Client: How does an antibody grip a helical surface crowded with acidic side chains and offering only a modest hydrophobic patch? The target is a glycosyltransferase subfamily 4-like N-terminal domain-containing protein.

Target sequence: MSLVLFLSAPFESDVQPNLGLASELITRGEKVTFFSSDEFKQPIEEIGADFKAYNKDLDVFGKVKDTGKPKPGLITALLEPMKFIDDIVVQIRGLKFDYAVFSPSYPYANIISQLLGIPQTALGVSN

Starting Fv: VH: QVQLVQSGAEVKKPGASVKVSCKAFGYTFLSHAIHWVRQAPGQGLEWVGWILPNSGKTNYAQKFQGRVTMTRDTSISTAYMELSRLRSDDTAVYYCARPGPYGFGLGIWGQGTMVTVSS VL: DIQMTQSPSSVSASVGDRVTIACRASESISRALNWYQQRPGKAPQLLIYAASNLQSGVPSRFSGSGSGTDFTLTINSLQPEDFATYYCQQYYSSPYTFGGGTKLEIK

In silico complex, binder last:
Amino acid sequence: MSLVLFLSAPFESDVQPNLGLASELITRGEKVTFFSSDEFKQPIEEIGADFKAYNKDLDVFGKVKDTGKPKPGLITALLEPMKFIDDIVVQIRGLKFDYAVFSPSYPYANIISQLLGIPQTALGVSN
Amino acid sequence: QVQLVQSGAEVKKPGASVKVSCKAFGYTFLSHAIHWVRQAPGQGLEWVGWILPNSGKTNYAQKFQGRVTMTRDTSISTAYMELSRLRSDDTAVYYCARPGPYGFGLGIWGQGTMVTVSS
Amino acid sequence: DIQMTQSPSSVSASVGDRVTIACRASESISRALNWYQQRPGKAPQLLIYAASNLQSGVPSRFSGSGSGTDFTLTINSLQPEDFATYYCQQYYSSPYTFGGGTKLEIK
């Protein structure tokens, strides 16, 4: 039995293919933790995966277009990737994943793979 | 070829219980939730709940909590919905339904089971 | 519970017309909205999921739009087989409530 981490960008086009793959893995007896945003919680839980939500306050996926707000200062802009990654690490604390599956063009995938100790070239399928 | 086939119509008296079955064909039963949705004659659709066939985990609309029980038998790929303490306003067609291939929306529906509750 | 309000409750239109049906959620549901078609005496059929994605086999004359609280189903070039009742459903939080339905009658 494997424990598999799914990191999907919170768009239907990224979540939909990963739901199919995750469902097949779960049917074969593997356990899946699946990250996305709250609008995908129900489809994710309905395949039997453990849903985790990204921090709503961090816009690393570009879901919120230019709001007209002043951009944060340089220090804040440099910290946003670290806060995003730290949120994921905190939520999966105490779990040991055998591999990860990233949706296409997932932000900071290489850094996340290294920090979590998951091989970057692992055959966690992205297609 | 993917289909859900439900048990036949039922007539019940107030206070009784009814158990409706939903047999799955043409797909891996464990891979998808089974939802239950009802429709009173001439009325709209009402979500009752779902069951995950792989774990047996359930999620019920609060309106039915305490009166509905959803179960399944994985050896015959069949889901069940039991509704107890029936009232006349429980008269409806009861549908089972399954999400589409990737879990968005209810893409596969059973034919419906008419449950009539009358004195 | 999230309430779903459809309008109009019924509409009469001719073959070839463009019909628009509205669905409003009582609180934001992002894009977690489905549309169903139900012909008389039949089970519902999924038309649109995640607000705007056509289910396989659904004609391209159907389209969905919206996010947040306001959603629209549009039928371009209405056909006789489109006579049915249409329901929206939110799946953002349990219970996954349906709208009251919109009955489409072909003149």

Consultant: Burying a carboxylate strips away its water, a cost that polar partners must repay. Every structure and outcome here is computed, with nothing measured in a lab. HC and LC mark the antibody's heavy and light chains, each numbered sequentially; residues without a chain label are the target's.

Client: What happens with LC S30→A and LC R31→H?

Consultant: Predicted affinity falls sharply. In the baseline, the best design so far, LC S30 rests against E39 and LC R31 grazes E12. The variant cannot be placed reliably. Losing a hydroxyl and a positive charge beside these acids may matter, but the edits aren't separated.

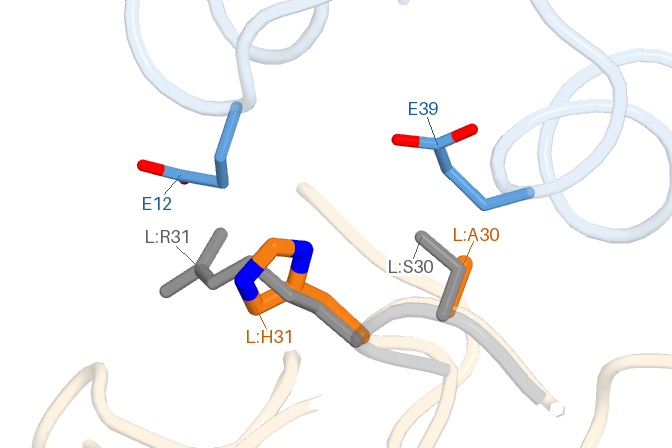
LC S30→A and LC R31→H laid onto the earlier pose near E12 and E39, with old side chains gray, new ones orange and target residues blue. Only one of the repeated predictions is pictured each time, with dashes for its possible hydrogen bonds; the text goes by what most predictions agree on, which may be fewer bonds.

Client: And HC F104→V with LC Y91→R?

Consultant: The pair comes out far behind in the prediction, with no dependable pose. HC F104, in CDR-H3, spans E12, V15, Q16, L19, F40 and P43, while LC Y91 also meets P43. Removing both rings probably leaves the hydrophobic patch poorly covered.

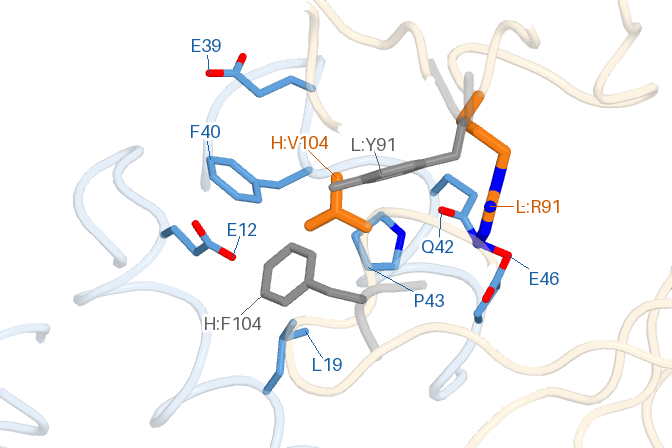
HC F104→V and LC Y91→R, with L19, F40 and P43.

Client: What about HC F104→L with LC Y49→K?

Consultant: The predicted effect is strongly negative, and the docking is uncertain. Leucine stays hydrophobic but lacks the broad ring, while lysine replaces a framework tyrosine that hydrogen-bonds to Q16. Either loss could be responsible.

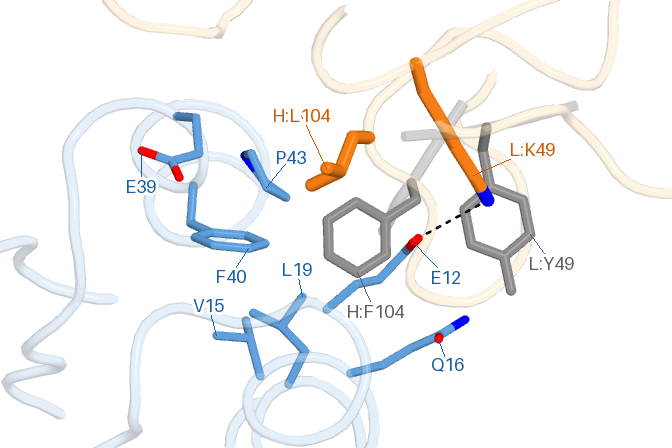
HC F104→L and LC Y49→K, with V15, Q16, L19 and F40.

Client: How does LC N53→K fare?

Consultant: It is predicted to impair binding severely. This CDR-L2 asparagine only brushes E12, and the variant has no trustworthy placement. Lysine near glutamate looks attractive, so the contacts don't explain the result.

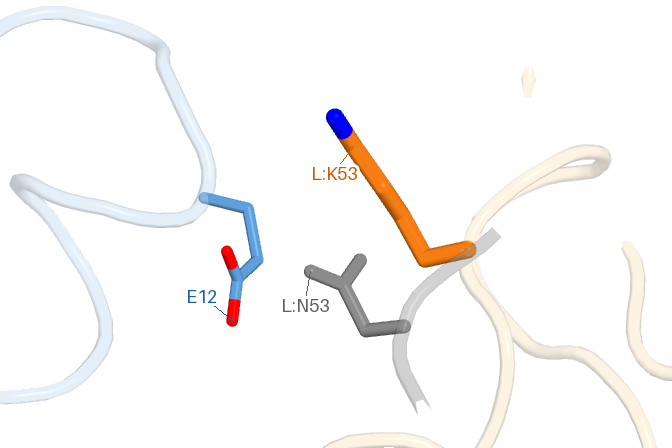
LC N53→K beside E12.

Client: And LC S30→T?

Consultant: Predicted affinity falls. Serine sits against E39, whereas threonine only skims D38 and E39, although LC Y91 gains contact with Q42. The branched side chain may fit this CDR-L1 position less well.

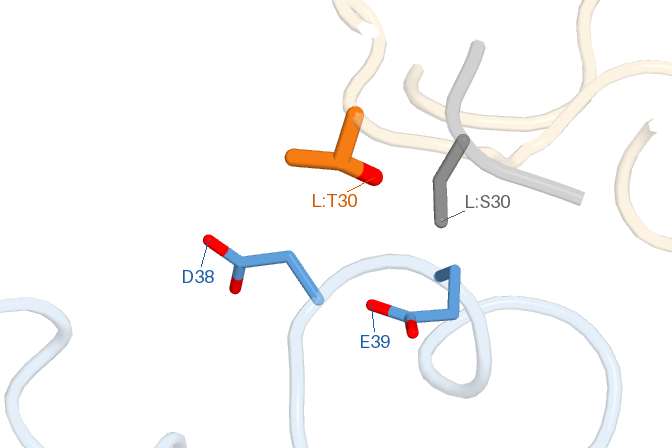
LC S30→T beside D38 and E39.

Client: What follows from HC W50→K with LC Y92→T?

Consultant: This step lands far behind in the prediction, without a settled pose. HC W50 lightly touches E46, and LC Y92 lies against D38 and E39. Both edits remove aromatic surface that plausibly shapes the binding face.

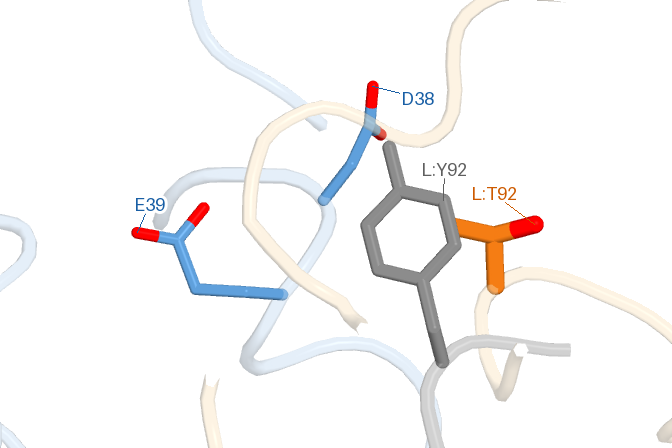
LC Y92→T beside D38 and E39.

Client: And HC Y102→F with LC Y92→F?

Consultant: The predicted effect is negative. HC F102 loosens contact with Q16, and LC F92 keeps D38 but loses E39, as does LC S30. New contacts from HC L30 to T27 and LC Y91 to Q42 don't compensate. At least one hydroxyl seems useful on this polar surface.

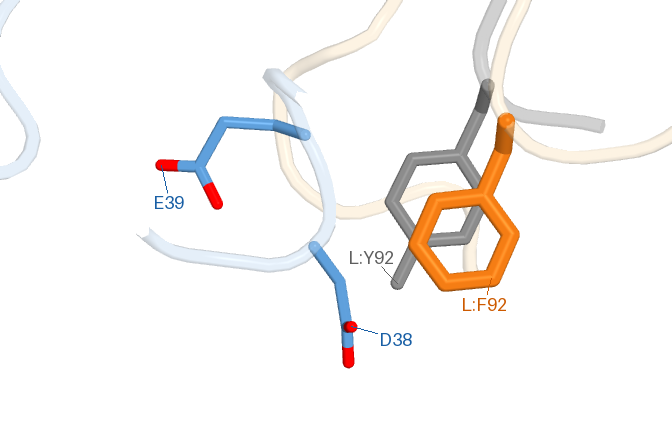
LC Y92→F beside D38 and E39.

Client: What does HC P101→S do?

Consultant: Predicted affinity rises, and this replaces the starting design as the baseline. The CDR-H3 proline has no consistent target contact, while serine hydrogen-bonds to Q16. That bond is a likely reason, though removing proline may also relax the loop.

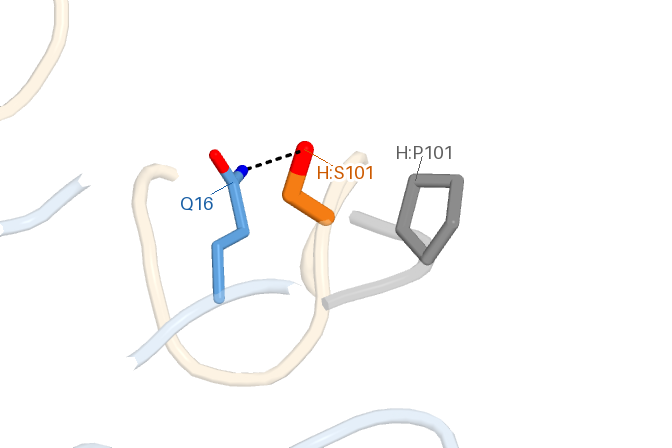
HC P101→S beside Q16.

Client: How about HC H35→K?

Consultant: Predicted affinity falls steeply, and no reliable complex emerges. HC H35, in CDR-H1, hydrogen-bonds to E46. Lysine offers a complementary charge, but its long, flexible chain probably cannot reproduce the ring's bonding geometry.

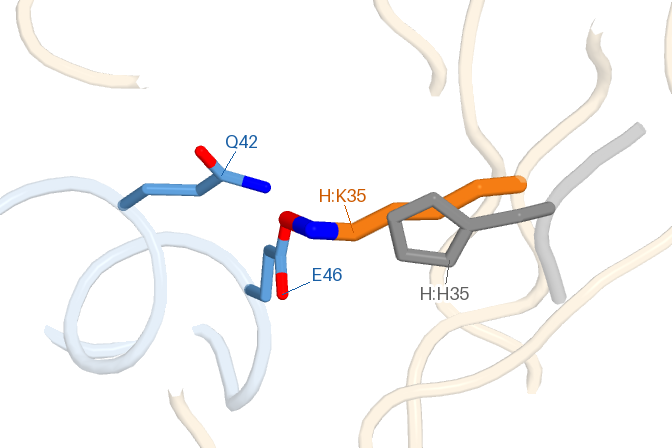
HC H35→K beside Q42 and E46.

Client: And HC N54→L with LC S93→D?

Consultant: Together they are predicted to impair binding greatly, leaving the pose unresolved. HC N54 only grazes I26 and T27, and LC S93 brushes Q42, so lost contacts explain little. The acidic target may repel the added aspartate.

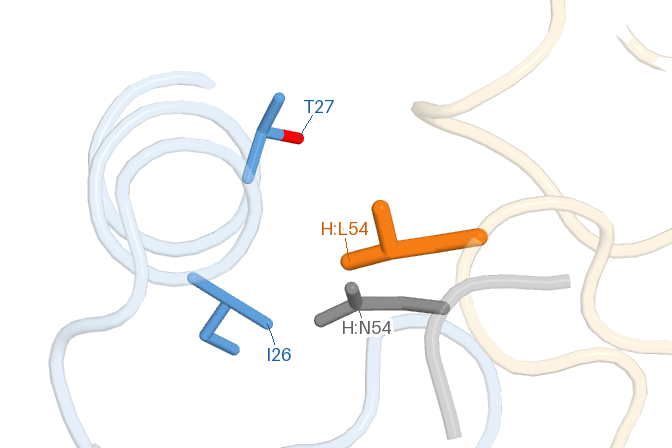
HC N54→L beside I26 and T27.

Client: What comes of HC S31→R with HC L52→I?

Consultant: The pair comes out ahead in the prediction and joins the baseline. HC R31 keeps the backbone hydrogen bond to S23 and trades serine's bond to T27 for packing against E24 and T27. HC I52 meets E46 as leucine does. Arginine's reach toward an acid could explain the gain, but neither edit is isolated.

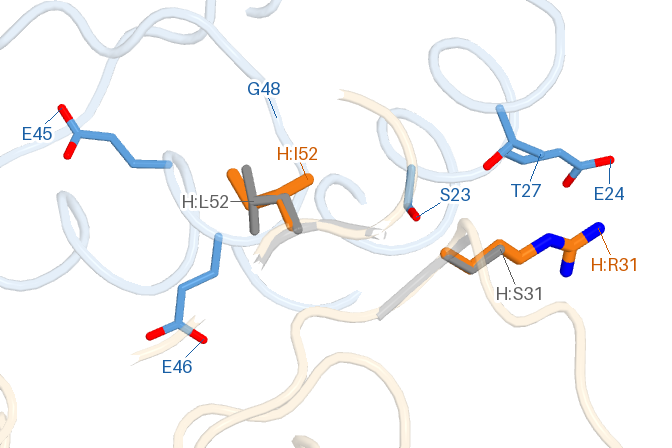
HC S31→R and HC L52→I, with S23, E24, T27 and E46.

Client: And HC L30→Q with LC S30→K?

Consultant: Predicted affinity is essentially unchanged, so neither is kept. HC Q30 has less contact with T27 than leucine does. LC K30 lies against E39 like serine, with no salt bridge appearing despite the opposite charges.

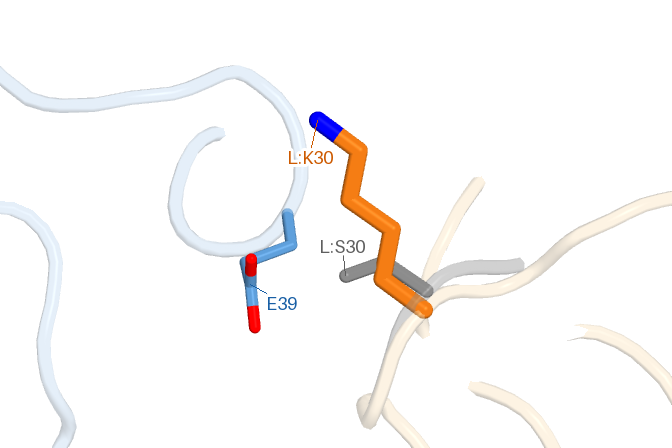
LC S30→K beside E39.

Client: What about HC Y102→N with LC Y96→R?

Consultant: This step is predicted to improve binding, and both edits carry forward. In CDR-L3, LC R96 replaces tyrosine's hydrogen bonds and packing at Q42 and E46 with a salt bridge to E46. HC Y102, by now against L19, G20 and S23, becomes an asparagine that scarcely reaches Q16 and L19. LC Y49 also loses its bond to Q16. The salt bridge plausibly outweighs these losses.

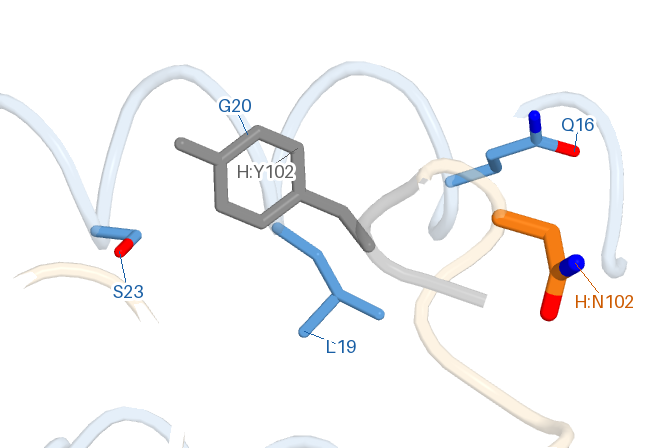
HC Y102→N, with Q16, L19, G20 and S23.

Client: And HC R31→L with HC N102→Y?

Consultant: They come out level in the prediction, and the baseline stands. HC L31 gives up the salt bridge that arginine now makes with E24, but keeps the backbone bond to S23 and lies against S23, E24 and T27. The restored tyrosine contacts Q16. Added packing may offset the lost charge pair.

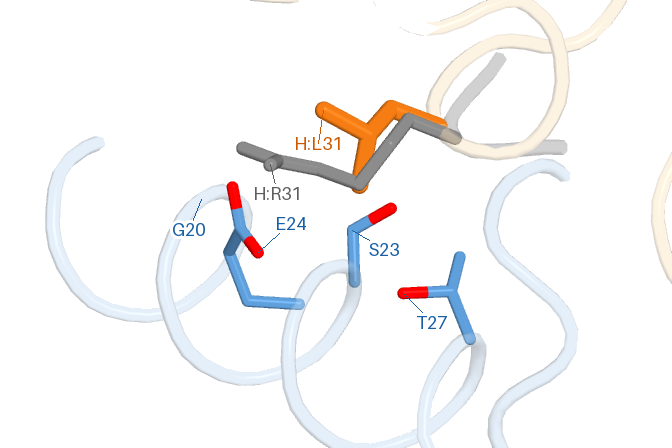
HC R31→L, with S23, E24 and T27.

Client: How do HC G103→Y and HC F104→I fare?

Consultant: The predicted effect is about neutral, and neither is adopted. HC I104 retains only Q16 and P43 from the ring's contacts. HC Y103 covers L19, G20, S23 and I47, where glycine merely skims L19 and P43, and LC Y49 regains its bond to Q16. A neighboring ring may therefore compensate for the missing phenylalanine.

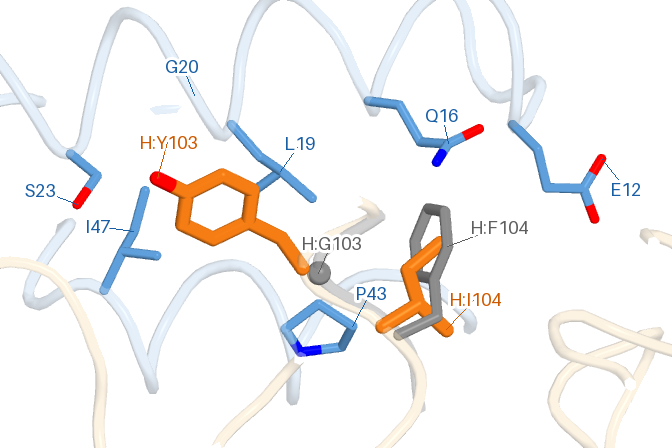
HC G103→Y and HC F104→I, with Q16, L19, S23, P43 and I47.

Client: Which design is best overall?

Consultant: The one carrying HC S31→R, HC L52→I, HC P101→S, HC Y102→N and LC Y96→R. It comes out far ahead of the start in the prediction, with a confidently modelled interface.

Its sequence: VH: QVQLVQSGAEVKKPGASVKVSCKAFGYTFLRHAIHWVRQAPGQGLEWVGWIIPNSGKTNYAQKFQGRVTMTRDTSISTAYMELSRLRSDDTAVYYCARPGSNGFGLGIWGQGTMVTVSS VL: DIQMTQSPSSVSASVGDRVTIACRASESISRALNWYQQRPGKAPQLLIYAASNLQSGVPSRFSGSGSGTDFTLTINSLQPEDFATYYCQQYYSSPRTFGGGTKLEIK

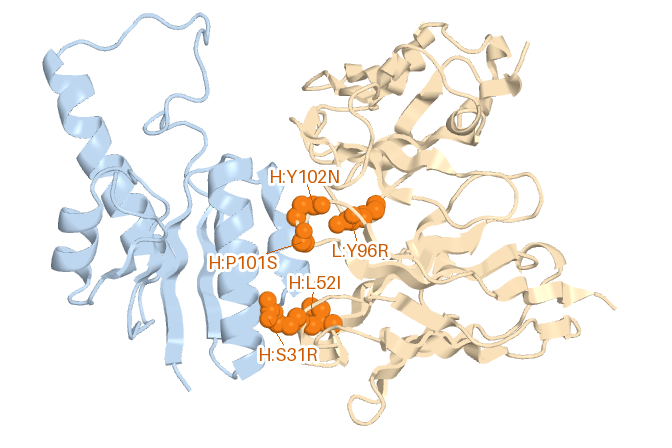
The final complex, with the target pale blue, the binder pale orange and side chains that differ from the start as orange spheres.

Client: So what does this target want from a binder?

Consultant: The predictions favor a covered hydrophobic patch surrounded by well-placed polar partners. HC F104 supplies an aromatic ring over V15, L19, F40 and P43, supported by LC Y91. A small hydrogen-bonding residue, HC S101, meets Q16 and is the only gain traced to a single edit.

Among the acids, E46 receives a hydrogen bond from HC H35 and a salt bridge from LC R96, with HC A33, HC W50 and HC I52 packed around it. LC R31 pairs with E12 and HC R31 with E24, though leucine is tolerated at the latter position alongside HC N102→Y. Hydroxyl-bearing LC S30 and LC Y92 suit the edge at D38 and E39.

The predictions argue against removing aromatic cover from the patch without replacing it, and against assuming that any positive charge helps on an acidic surface. Lysine in place of HC H35 or LC N53 is very costly, so charge appears useful only where the side chain also fits.